Mutating a minibinder against a bacterial aldehyde-activating protein

Target, aldehyde-activating protein: MHYSSFCRCGQIQVNLSLPKPIDTYAPRACDCDFCTSRSASYLSDPDGMLQITKAEELEQLKQGSGQAIFWQCKSCHDLIGVTHEFKNGIQGTVNANLFAEGHELQSSIAVSPKTLSPEIKRERWREVWMKVKFTP

Starting binder: NEFTEEQEEAFINQLLLIYKNYKRAMRKRRRGRGKLSAKDLYTIDKFENVKKLHPEILAKYPDKFAEADAEFEKEEAAKAKKKKKR

The predicted pose of the binder on its target:
Amino acid sequence: MHYSSFCRCGQIQVNLSLPKPIDTYAPRACDCDFCTSRSASYLSDPDGMLQITKAEELEQLKQGSGQAIFWQCKSCHDLIGVTHEFKNGIQGTVNANLFAEGHELQSSIAVSPKTLSPEIKRERWREVWMKVKFTP
Amino acid sequence: NEFTEEQEEAFINQLLLIYKNYKRAMRKRRRGRGKLSAKDLYTIDKFENVKKLHPEILAKYPDKFAEADAEFEKEEAAKAKKKKKR
């Protein structure tokens, strides 16, 4: 199943490959201040793939832990996704808000990653997140 | 120009979904309702910005947008019919 979307200003395009229809997914909503202030929730599937185009138009957001990198559009500041670089490649998740228009996603599931050790967080990311490719 | 055929198809499908929501938001604004949601404003921005950046892609699929217009009007007529039957 192939899906495409873009940020508010149109500069960043995302291409999403999922093994199941997108409307069968329940986004994960993090309860941290950053994610709640942006109403952010995240989509991934370990058998999926996320391509983020025009990587030069992205910027990294500051965060406290430094384990994951948050990506937003330089121009409109729309949140694109979150990634972590493992030894064998980049895995990550996409901001579900990019696909909320016209798709009836399942209700979000609240999650509290703050309560997990760094090692447990990385293990869950490896199991849940998808392959990410950045292109020009 | 950088799209595969599959990516372009997915992109135009997403634009058509946004387009219906865009039309609904613009109709709401025009009728003086004044209560556009944050989601409505986001949709308006996305469609207007894509129209500026990729006018050639929108021009490539006039039949798809015409079908979306017809579907939108059917949907709005059905809603009005339900409300007037009260």

All structures and binding outcomes here are computer predictions, with nothing measured in the laboratory.

1. Q: The starting binder is the first template, meaning the best design so far. What does I18T, in its first helix, do? A: It is predicted to diminish binding sharply. Ile18 rests against target Phe6 and Glu101. Threonine keeps touching Glu101 and adds a hydrogen bond to it, but loses Phe6, while binder Gln14 loses its hydrogen bond to target His103. The new polar contact apparently cannot replace nonpolar cover for the aromatic ring.

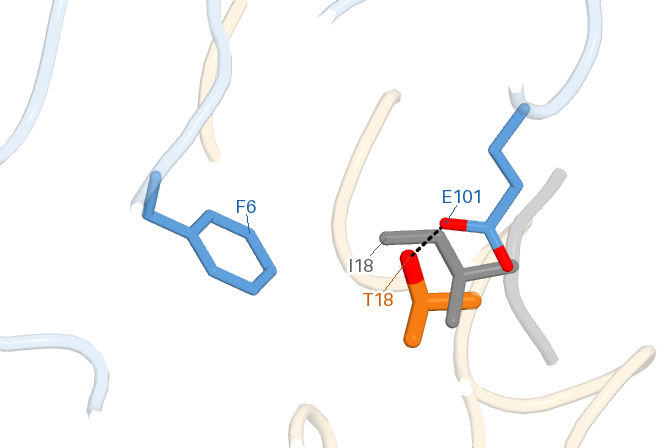
I18T beside target Phe6 and Glu101, with the old side chain gray, the new one orange and target residues blue. Here and below, any dashes link polar atoms that lie close in one sampled model; only those that persist from model to model count as bonds in the text.

2. Q: How does L15A, also in the first helix, fare? A: It underperforms by a wide margin in silico. Leu15 lies against target Phe6, which alanine's methyl group only grazes. Binder Gln14 picks up a contact with that ring, but binder Gln7 loses target Asn15 and Gln51. Removing bulk here probably changes how the helix sits.

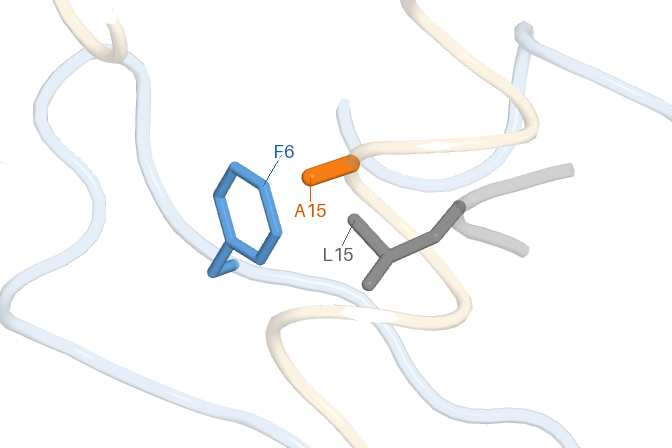
L15A with target Phe6.

3. Q: What follows from D45E in the second helix? A: The variant comes out behind in the prediction. Aspartate and glutamate both lie against target Arg8 and form a salt bridge with it, although binder Lys46 now loses touch with target Cys7. Since the charge is preserved, the extra length and flexibility of glutamate may be the cost.

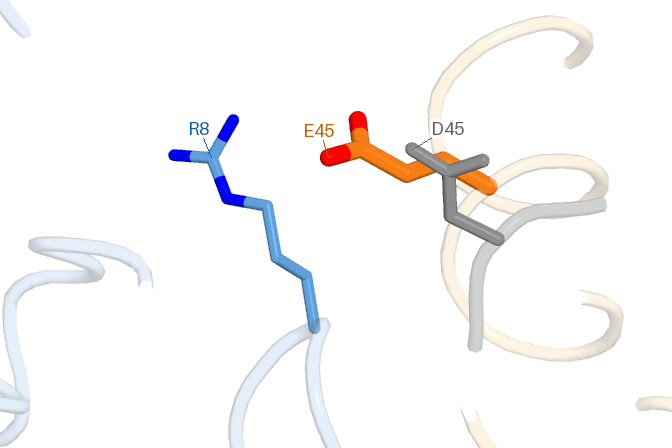
D45E with target Arg8.

4. Q: What happens with I18F? A: A large drop in binding is predicted. The model cannot place this variant reliably, so there are no new contacts to compare with those of Ile18 at target Phe6 and Glu101. Together with the threonine result, this suggests a site needing a nonpolar side chain of about isoleucine's size and shape.

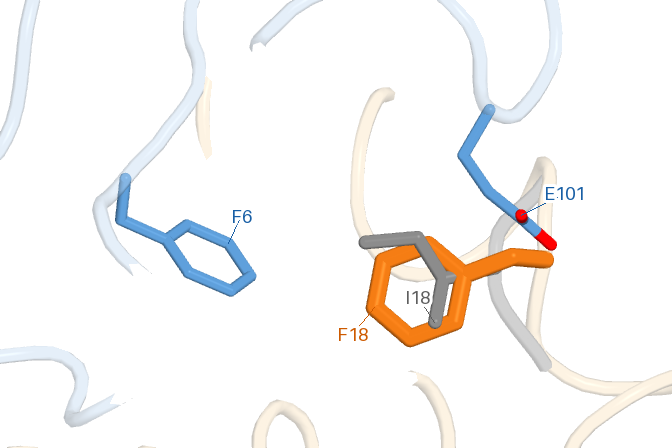
I18F with target Phe6 and Glu101.

5. Q: What is the effect of Y42F in the second helix? A: It falls far behind the template in the prediction. Tyr42 touches target Arg8, Asp78 and Glu101 and hydrogen-bonds to Asp78. Phenylalanine retains the ring but lacks the hydroxyl, which points to that hydrogen bond as an anchor. This remains an inference, because the variant's placement is uncertain.

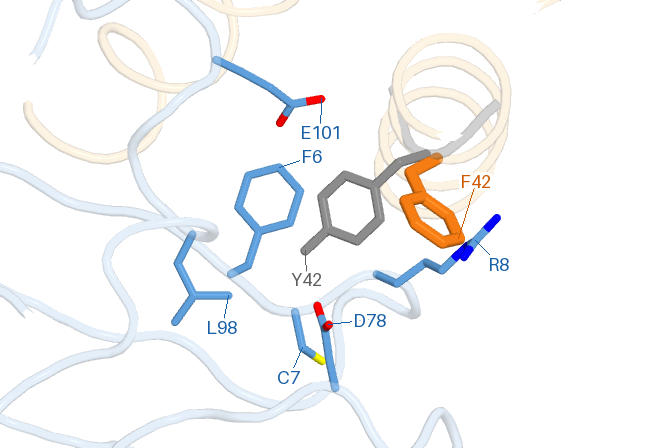
Y42F laid onto the earlier design's pose, with target Phe6, Cys7, Arg8, Asp78, Leu98 and Glu101.

6. Q: Where does N21A, in the first helix, leave the design? A: It is predicted to boost binding and becomes the template. Both asparagine and alanine merely brush target Glu101. Elsewhere, binder Lys46 settles against Glu101 and leaves target Cys7, and binder Leu15 loses contact with target Phe6. These shifts offer no clear explanation, but alanine favors helices more than asparagine does and may steady this one.

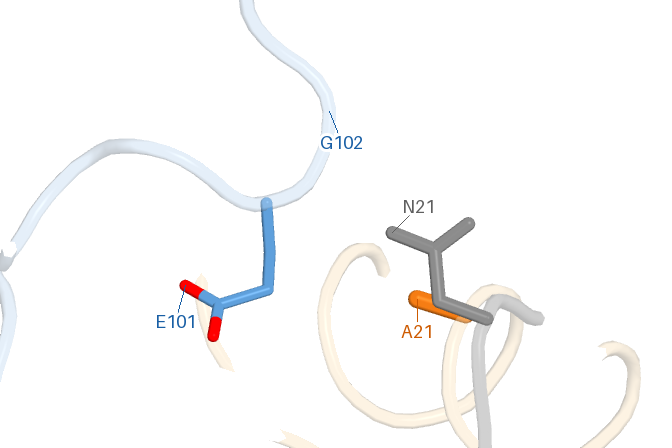
N21A with target Glu101 and Gly102.

7. Q: What does D45E do on the template carrying Ala21? A: It again underperforms in silico. Contact and salt bridge with target Arg8 both survive, and no other contact changes, so the contacts leave the loss unexplained. The same result on both templates supports a preference for the shorter acid.

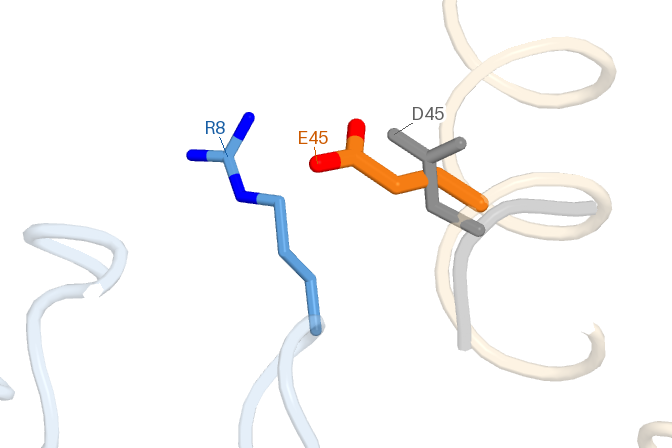
D45E in the Ala21 design, with target Arg8.

8. Q: How does L58I, in the third helix, compare? A: Predicted binding is about the same, and the template stays. Neither side chain makes a lasting contact with the target, so exchanging these nonpolar isomers plausibly matters little. Binder Leu15 regains target Phe6 without evident benefit.

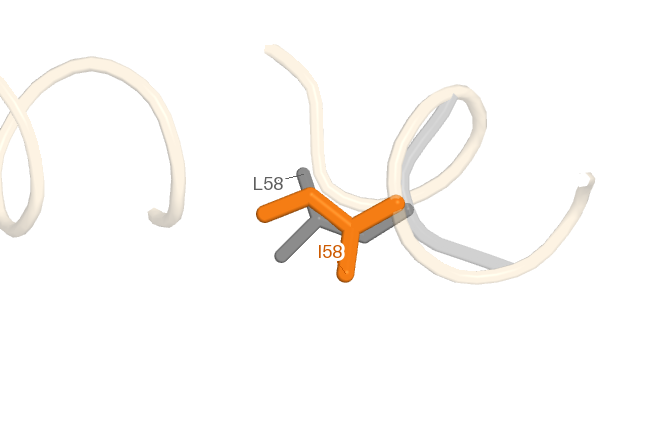
L58I, with no target residue close enough to be drawn.

9. Q: What comes of L53F in the second helix? A: It comes out level in the prediction and is not kept. Leu53 rests on target Gly10, whereas phenylalanine only skims target Cys9. Meanwhile binder Leu15 meets target Phe6, and binder Lys39 meets target Ala100. Either those gains offset the loss or the Gly10 contact contributes little.

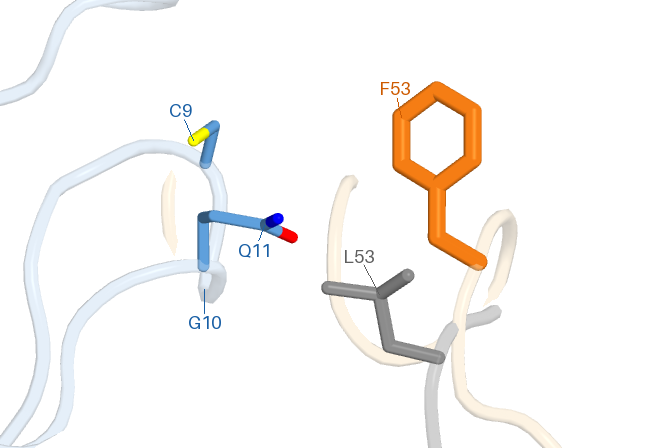
L53F with target Cys9, Gly10 and Gln11.

10. Q: And R27K, in the first helix? A: It performs much like the template in silico, so Arg27 remains. Both residues are positively charged, and neither engages the target consistently, which fits a neutral result. Binder Phe11 gains a contact with target Ser4, to no apparent effect.

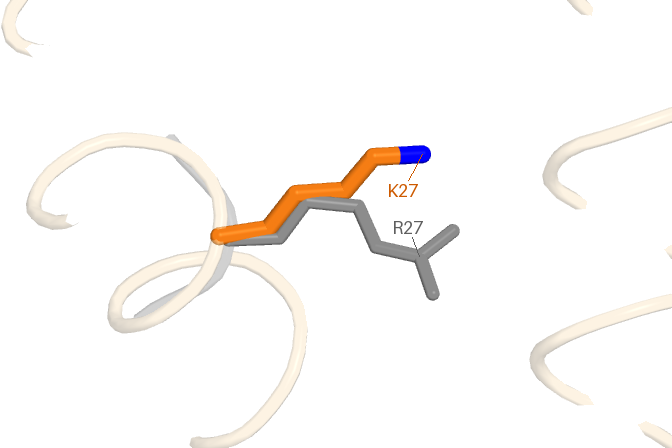
R27K, with no target residue close enough to be drawn.

11. Q: What does A10I do in the first helix? A: It is predicted to diminish binding greatly. Ala10 sits against target His2 and Tyr3, while isoleucine meets target Ser4 instead. Binder Gln7 loses target Asn15 and its hydrogen bond to Gln51, and binder Gln14 loses its hydrogen bond to the backbone of target Glu101. The bulkier, branched side chain probably displaces the helix, breaking contacts on either side.

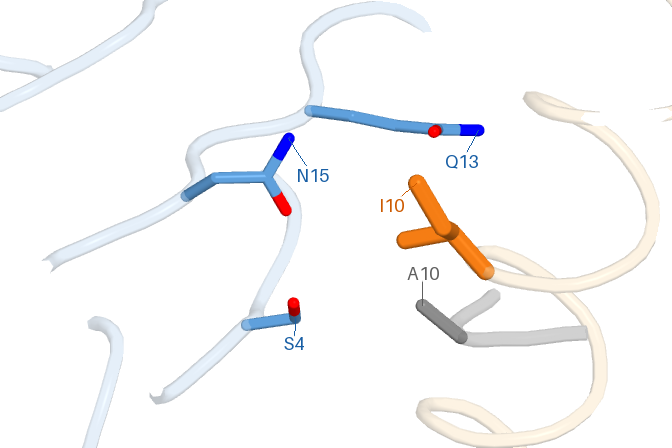
A10I, with the old binder laid onto the new pose, beside target Ser4, Gln13 and Asn15.

12. Q: How does H54N, in the loop after the second helix, turn out? A: It outperforms the template in silico and is carried forward along with Ala21. Neither histidine nor asparagine holds a contact with the target, and the only addition is between binder Phe3 and target Thr53. Asparagine often suits helix ends and turns, so the benefit may come through the binder's own shape, though the contacts cannot establish this.

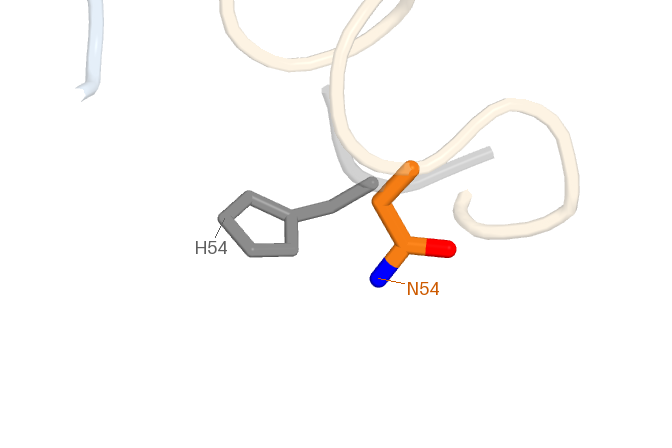
H54N, with no target residue close enough to be drawn.

13. Q: What is the result of N49L in the second helix? A: The variant comes out well behind in the prediction. Asn49 hydrogen-bonds to the backbone of target Arg8 and touches target Cys9. Leucine reaches both residues, but its side chain cannot form that bond. Binder Leu53 also loses target Gly10, and binder Lys46 no longer lies against target Glu101. The amide probably holds this helix in position along the target's loop.

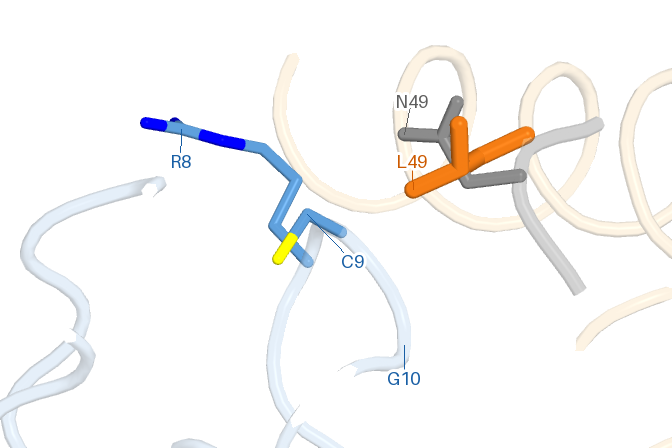
N49L with target Arg8, Cys9 and Gly10.

14. Q: What about F3L, near the binder's N-terminus? A: Predicted binding hardly changes, and the template is retained. Phe3 leans on target Gln13 and Thr53, while leucine makes only glancing contact with target Gln13 and Asn15. The ring's contacts therefore seem dispensable, perhaps because they come from a loop at the edge of the interface.

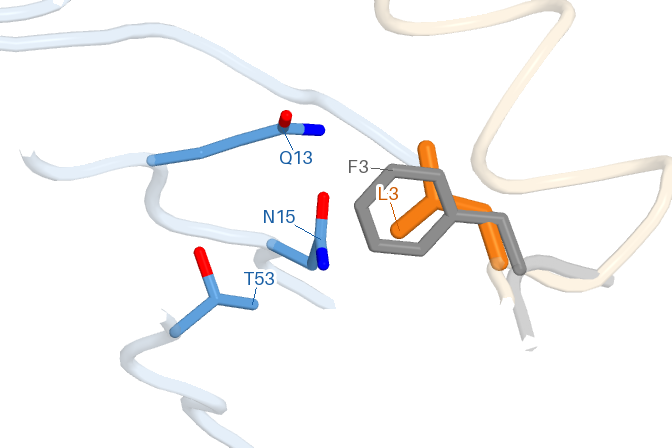
F3L with target Gln13, Asn15 and Thr53.

15. Q: How does F11L fare in the first helix? A: It underperforms in silico. Phe11 lies against target Phe6 and Gln13. Leucine keeps both and adds target Ser4, although binder Phe3 loses target Thr53. A broad aromatic ring may fit against Phe6 better than leucine's branched tip, even though leucine has more neighbors.

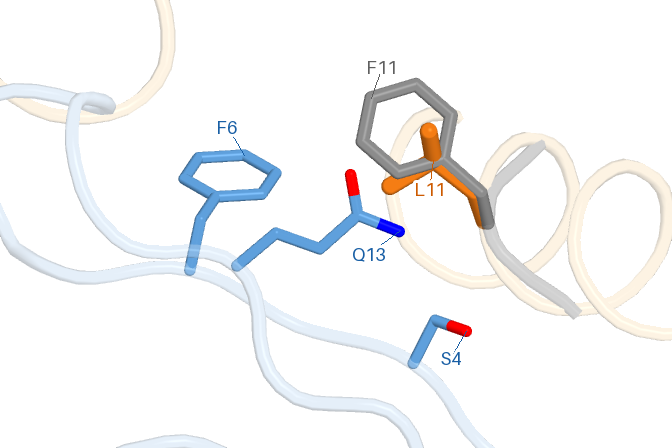
F11L with target Ser4, Phe6 and Gln13.

16. Q: What does D45W do? A: It is predicted to diminish binding severely, and the model finds no dependable arrangement for the complex. Tryptophan is bulky and uncharged, so it cannot reproduce the salt bridge from Asp45 to target Arg8. With glutamate's milder loss, this suggests that both negative charge and compact size matter.

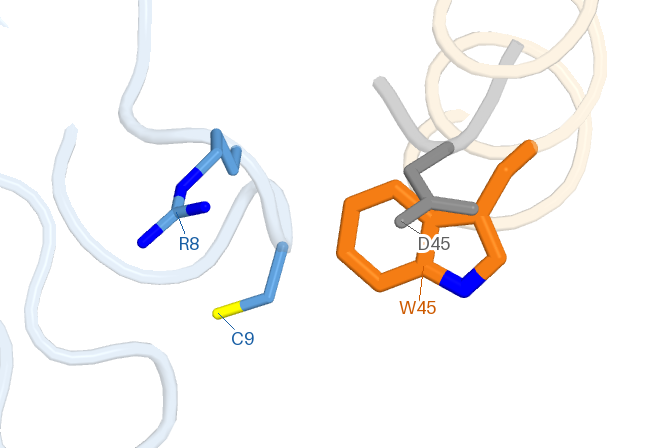
D45W with target Arg8 and Cys9.

17. Q: What follows from L17V in the first helix? A: It comes out behind in the prediction. Leu17 touches target Gly102, and valine touches both Gly102 and Glu101. However, binder Thr43 loses its contact and hydrogen bond with target Glu101. Valine branches close to the backbone and suits helices less well, so it may disturb the fit around this target loop.

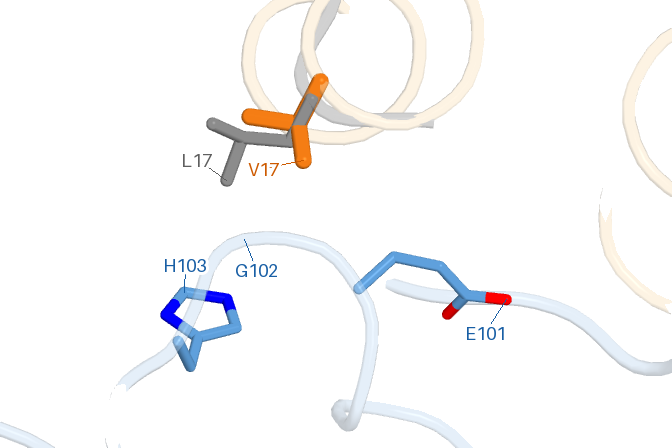
L17V with target Glu101, Gly102 and His103.

The best design overall is the template from step 12, carrying N21A+H54N. It far outperforms the starting binder in silico, and its interface is predicted with confidence.

Final binder: NEFTEEQEEAFINQLLLIYKAYKRAMRKRRRGRGKLSAKDLYTIDKFENVKKLNPEILAKYPDKFAEADAEFEKEEAAKAKKKKKR

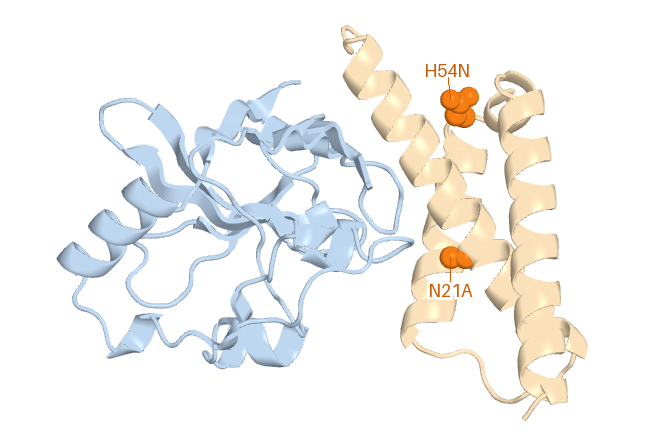
The final complex, with the target pale blue, the binder pale orange and the side chains that differ from the start as orange spheres.

For this target, the predictions favor nonpolar cover for its Phe6, surrounded by well-placed polar contacts. In the binder's first helix, that means aromatic Phe11 and medium-sized Ile18, with neither threonine nor phenylalanine at 18. Leucine is also preferred to alanine at 15, though its Phe6 contact comes and goes, and to valine at 17. Position 10 appears to need a small side chain near target His2 and Tyr3.

In the binder's second helix, the predictions favor the hydroxyl of Tyr42 for target Asp78, the short acid Asp45 for target Arg8, and the amide of Asn49 for the Arg8 backbone. Removing those polar groups or enlarging residue 45 is best avoided. Binder Gln7 also hydrogen-bonds to target Gln51, binder Gln14, Thr43 and Lys46 converge on target Glu101, and binder Val50 touches target Phe6, but no mutation tests these binder residues directly.

Binder positions 3, 27, 53 and 58 tolerate the substitutions tried. The predicted gains come from Ala21 and Asn54, which have little or no target contact, so the favored approach is to preserve the central contacts and refine the binder around them.